# Shaping a minibinder for the abasic site processing protein

A methionine at the very start of the chain marks this site on the target, the abasic site processing protein from Bacillota. Near it lie an exposed strand and several lysines and arginines.

Target sequence: MCGRFYVDEGTAWEIEGVIRGIDLQLEKMRTGDIFPSQLAGILTCHSRQHSLPEEGPATREAPAFALEEMHWGFPQYQKKGLLINARAETALERKSFCDSVLHRRCIIPAKHFYEWDDHKNKVTFFREDSSILYMAGFYNMFQNEKRFIILTTQANNSVIPVHNRMPLVLENKELEDWIYDDKFTEYALHKTSPELYREQEYEQQSLFLT

Starting minibinder, 63 residues long: QEEDPELRAEFSPAQLELVRRYNAEHGPTARLGRDEKGRPVIFYDEDYEDLADAEDARRAREQ

All structures and binding changes described here are computed predictions, not laboratory observations.

Initially, the binder's second strand pairs with the target through backbone hydrogen bonds, from binder Ile42 and Tyr44 to target Leu82 and Ile84. Each trial mutates the parent, meaning the best binder so far.

## The third helix and the turn between the strands

What happens when Asp35 to Ser in the first strand, Asp45 to Trp just after the second, and Ala54 to Glu in the third helix come together? The result is a large predicted loss, and the parent stays. Binder Asp45 originally rests against target Met1 and Asn85 and forms a salt bridge with Arg87, while the other two positions make little or no contact. The variant has no reliable placement on the target. Trading that salt bridge for a bulky ring may hurt, but no mutation is isolated.

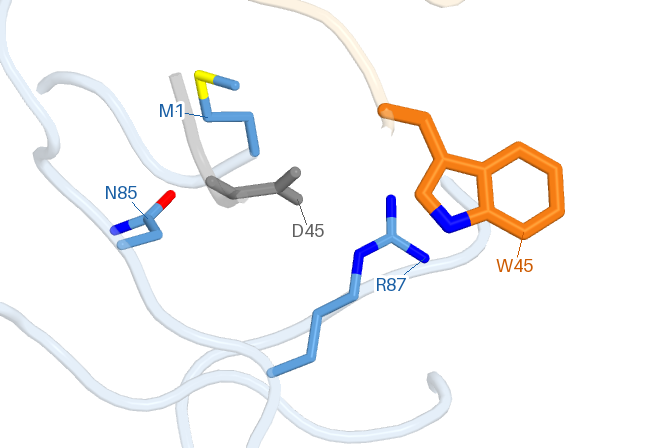
Asp45 to Trp laid onto the parent's pose, with the old side chain gray, the new one orange, and target Met1, Asn85 and Arg87 blue. Each close-up shows one of several predicted models, with close polar atoms joined by dashes; the text goes by what most predictions agree on, which may be fewer bonds.

How does Ala54 to Tyr fare alone? It brings a large predicted loss and is discarded. The alanine has no lasting contact with the target, and the variant's position is uncertain, so contacts do not explain the result.

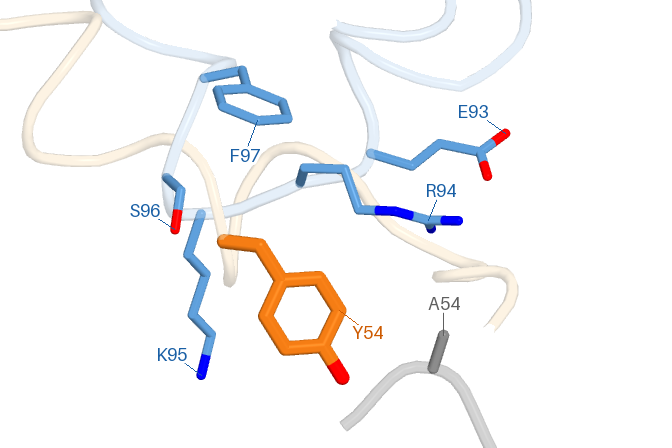
Ala54 to Tyr laid onto the parent's pose, near target Arg94, Lys95 and Ser96.

What about Glu36 to Tyr in the turn, with Asp45 to Val and, in the third helix, Glu46 to Tyr? The predicted loss is large, and none is kept. In the parent, Glu36 lies against target Ser37 and Gln38, while binder Asp45 and Glu46 pair with target Arg87 and Arg94. No convincing complex emerges for the variant, perhaps because neutral replacements cannot form those salt bridges.

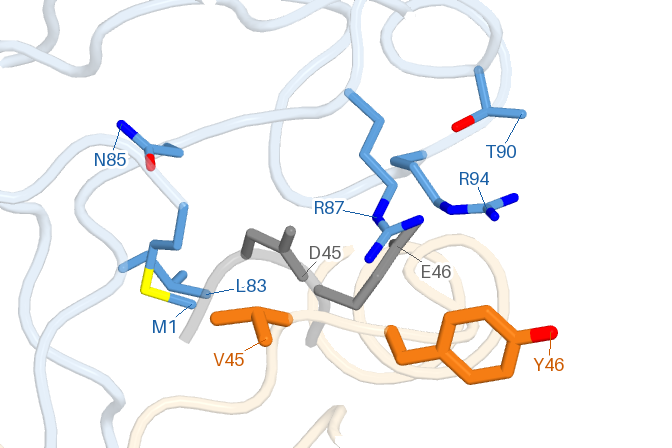
Glu46 to Tyr and Asp45 to Val laid onto the parent's pose, with target Met1, Arg87 and Arg94.

## The binder's strands

Does Arg34 to Ile, in the first strand, make a difference? It gives a predicted loss, so the arginine stays. Although that side chain has no consistent target partner, the variant cannot be placed with confidence. The contacts offer no reason why.

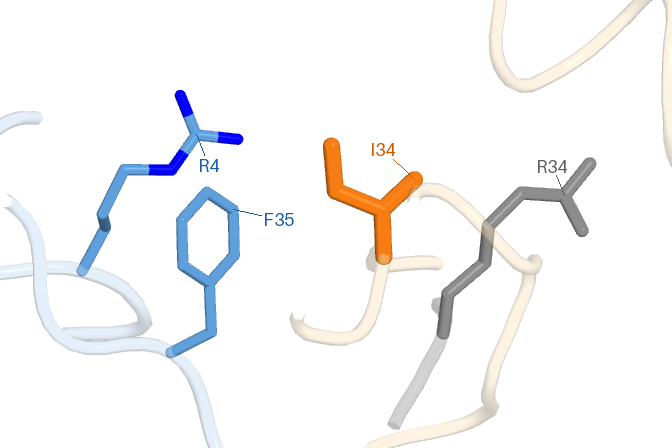
Arg34 to Ile, with target Arg4 and Phe35.

What follows from Tyr44 to Lys in the second strand? A predicted loss leaves the parent in place. Besides its backbone bonds, the tyrosine nestles against target Gln76, Gly81 and Leu83. With lysine, the binding arrangement is unresolved, suggesting that a flexible, charged chain substitutes poorly for a broad ring here.

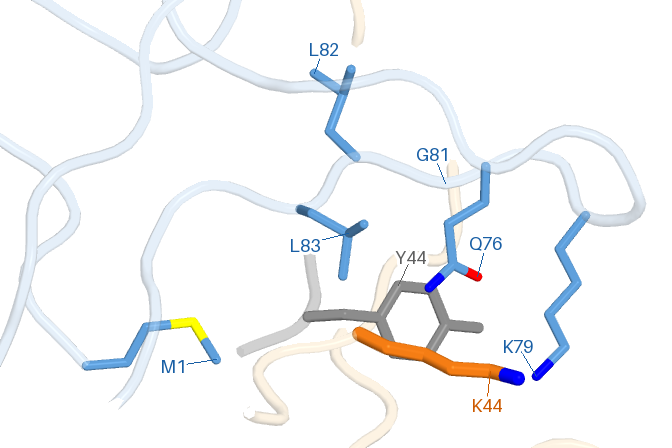
Tyr44 to Lys laid onto the parent's pose, with target Gln76, Gly81 and Leu83.

How does the design respond to Glu36 to Asp, Phe43 to His and Glu46 to Asn? The set is dropped after a large predicted loss. Binder Phe43, in the second strand, sits on a hydrophobic patch of target Pro36, Leu82 and Ile84, and the variant finds no dependable fit. A polar histidine may suit that patch badly, though the shorter side chains at 36 and 46 could also contribute.

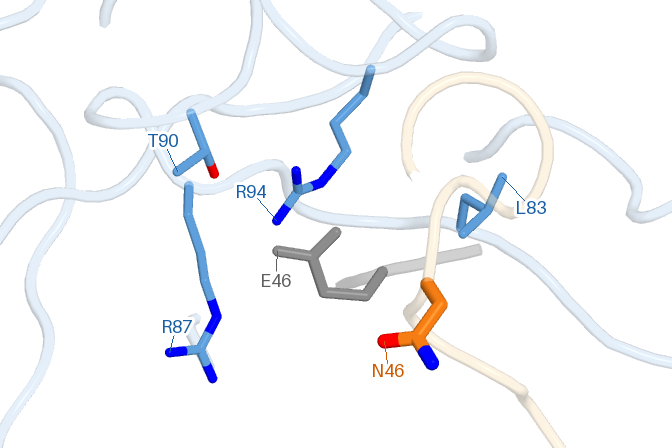
Glu46 to Asn laid onto the parent's pose, with target Arg87, Thr90 and Arg94.

And Phe43 to Ile by itself? This too is a large predicted loss, and phenylalanine remains. Isoleucine is hydrophobic, yet no trustworthy pose results. The patch around target Leu82 probably needs the reach or flat face of phenylalanine as well as its nonpolar character.

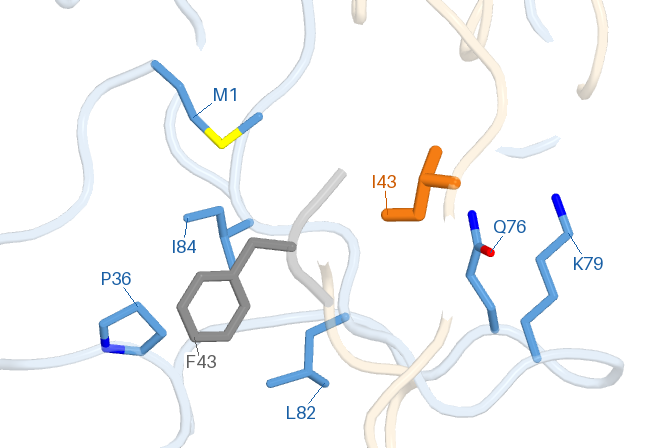
Phe43 to Ile laid onto the parent's pose, with target Pro36, Leu82 and Ile84.

## The loops and helix flanking the strands

What does Pro28 to Trp do in the loop before the first strand? It produces a large predicted gain and becomes the parent. The proline only grazes target Arg87, and the tryptophan only brushes target Met1. Meanwhile, binder Glu36 and Glu49 stop packing against target Ser37 and Tyr77, respectively. These contacts do not account for the gain, though removing proline may let the loop settle differently.

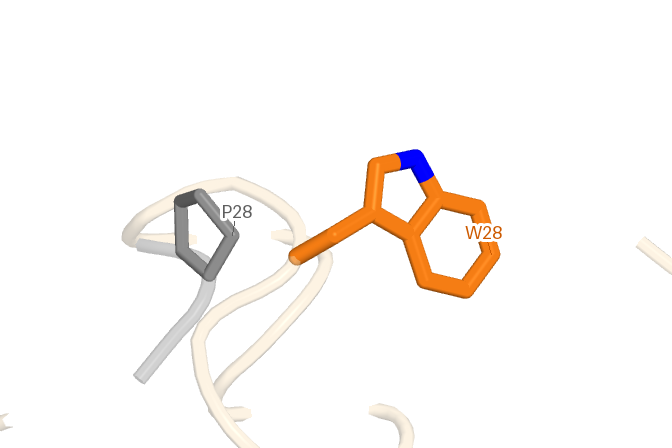
Pro28 to Trp, with no target residue near enough to draw.

Where do Glu36 to Asp, Glu46 to Gln and Glu49 to Ala take this parent? They deliver a large predicted gain, and all three are carried forward. Binder Asp36 keeps the backbone bond to target Ser37 and adds a hydrogen bond to His71. Binder Gln46 gives up the salt bridge with target Arg94, but fits against Ala86, Arg87, Arg94 and Phe97 and bonds to the backbone of Asn85 and Arg87. Further along the third helix, Ala49 loses the glutamate's contacts with target Gln76 and Lys79.

The whole binder shifts, bringing its Trp28 onto target Trp116 and its Glu10 to target Lys80, while its Asp45 parts from target Arg87. The snug fit of glutamine is a plausible cause, but the credit belongs to the set.

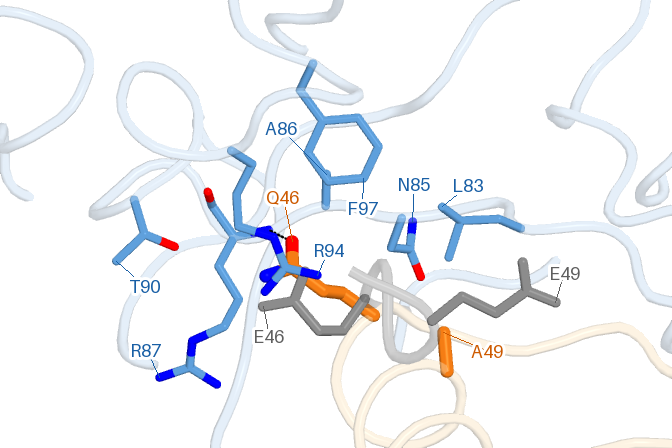
Glu46 to Gln and Glu49 to Ala, with target Leu83, Asn85, Arg87, Arg94 and Phe97.

What comes of Ala49 to Phe? A large predicted loss follows, so alanine is retained. Where alanine skims target Leu83, the ring presses on target Gln76. Binder Tyr44 loses its own contact with that glutamine, and binder Lys37 loses a salt bridge to target Glu145. The new ring may compete with the tyrosine for space.

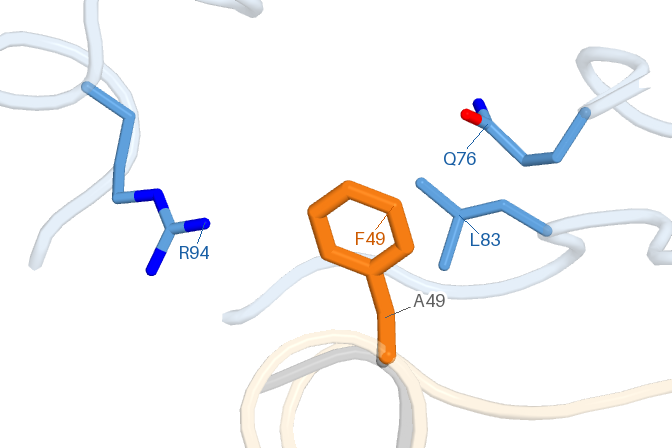
Ala49 to Phe, with target Gln76, Leu83 and Arg94.

How does Trp28 to Asp compare? It registers a predicted loss and is set aside. Tryptophan lies against target Trp116 and Lys120, whereas aspartate hydrogen-bonds to the backbone of target Met1 and approaches the negative Glu115. Salt bridges to target Lys80 and Glu145 also disappear. Lost contacts and charge repulsion seem to outweigh the new bonds.

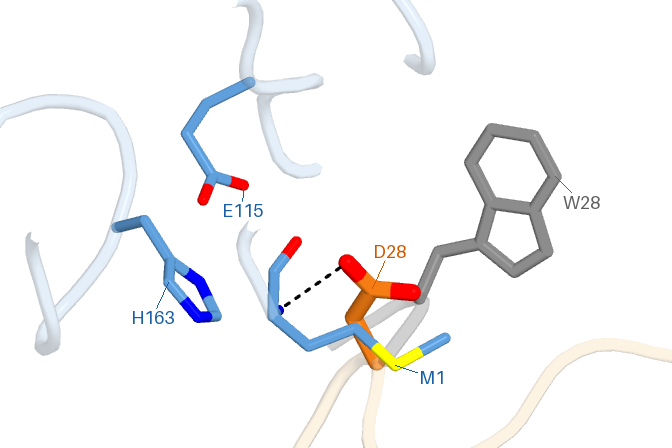
Trp28 to Asp, with the parent laid onto the new pose beside target Met1, Glu115 and His163.

Does Thr29 to Arg, in the same loop, alter the picture? Predicted binding is essentially unchanged, and the parent stands. Both side chains touch target Met1, and arginine also hydrogen-bonds to target His163 and Asn164. Those bonds may only repay the cost of ordering a long side chain and drawing it out of water.

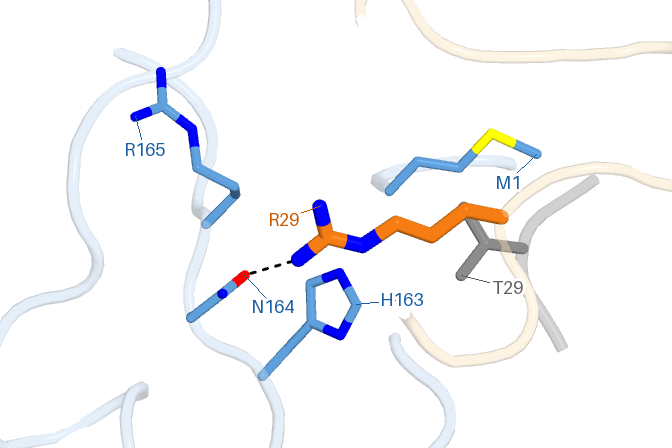
Thr29 to Arg, with target Met1, His163 and Asn164.

What is the effect of Arg31 to Ile in the first strand? The prediction stays about level, and the mutation is not adopted. Arginine leans on target Trp116 but sits near the like charge of target Arg4, while isoleucine makes no persistent contact. Elsewhere, binder Asp36 gains a salt bridge and binder Glu10 loses one. These changes may roughly cancel.

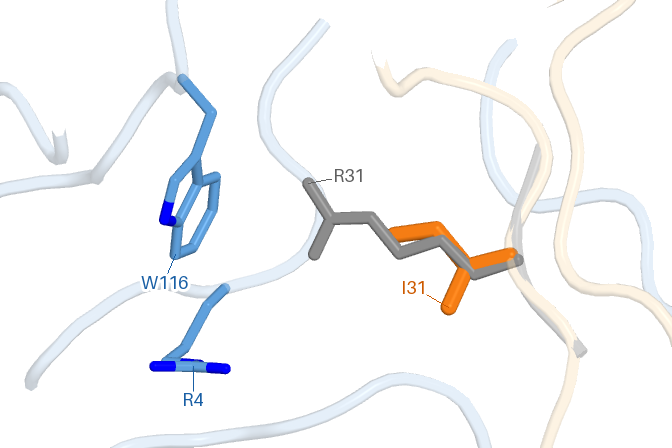
Arg31 to Ile, with target Arg4 and Trp116.

## The first two helices and the wider interface

What if Glu10 to Gln, in the first helix, joins Asp36 to Glu and Asp45 to Pro? Together they cause a large predicted loss and are rejected. In the parent, these positions respectively engage target Lys80, Ser37 and His71, and Met1, but the variant has no well-defined docking. Glutamine removes a charge, glutamate lengthens a side chain, and proline restricts the backbone beside the paired strand. Any of these could matter.

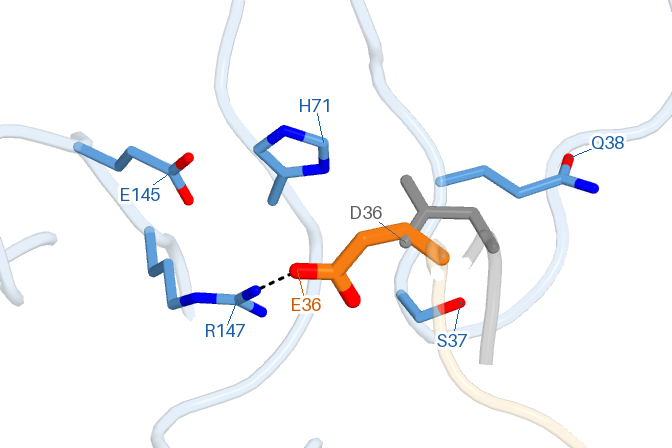
Asp36 to Glu, with target Ser37, His71, Glu145 and Arg147.

How do Phe11 to Tyr after the first helix, His26 to Asp in the second, and Gln46 to Arg work together? The parent is kept, as the predicted loss is large. The binder sits differently, losing the contact of its Phe11 with target Lys80 and the faint one of its His26 with target His163. Binder Arg46 still touches target Arg94, but brings a like charge and lacks the hydrogen bonds of Gln46. Repulsion is a reasonable suspect, though it is not tested alone.

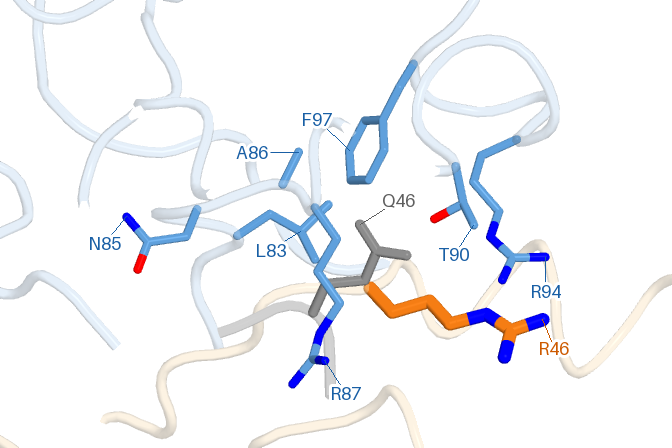
Gln46 to Arg, with target Asn85, Arg87, Arg94 and Phe97.

## The whole interface

The best design combines Pro28 to Trp, Glu36 to Asp, Glu46 to Gln and Glu49 to Ala, for a large predicted gain over the start.

Its sequence is: QEEDPELRAEFSPAQLELVRRYNAEHGWTARLGRDDKGRPVIFYDQDYADLADAEDARRAREQ

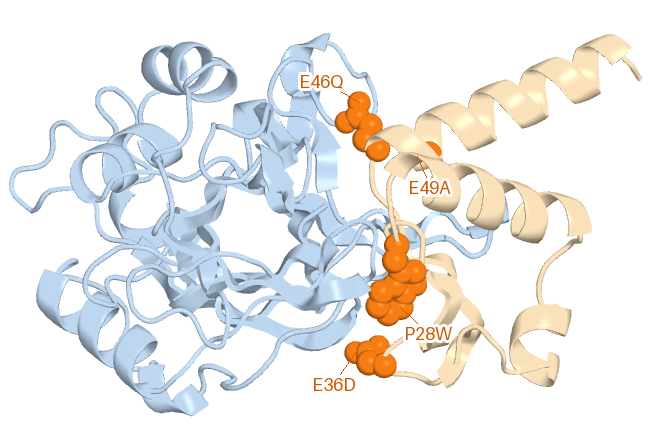
The final complex, with the target pale blue, the binder pale orange and the mutated side chains as orange spheres.

The predictions favor a binder strand paired with the target's backbone around Leu82 and Ile84. That strand carries two aromatic side chains: Phe43 against target Pro36 and Leu82, and Tyr44 against target Gln76, Gly81 and Leu83.

Around this core, they favor tryptophan at binder position 28, within reach of target Trp116. They also favor, as a group, a short acid at binder position 36, a neutral glutamine at 46 and a small residue at 49. Acidic binder side chains complement target Lys79, Lys80, Arg87 and Arg94.

The same predictions argue against isoleucine at binder position 34 or 43, lysine at 44, aspartate at 28, and bulky rings at 49 or 54. Replacing binder Asp45 or putting a positive charge at 46 also looks risky, although that evidence comes only from combined mutations.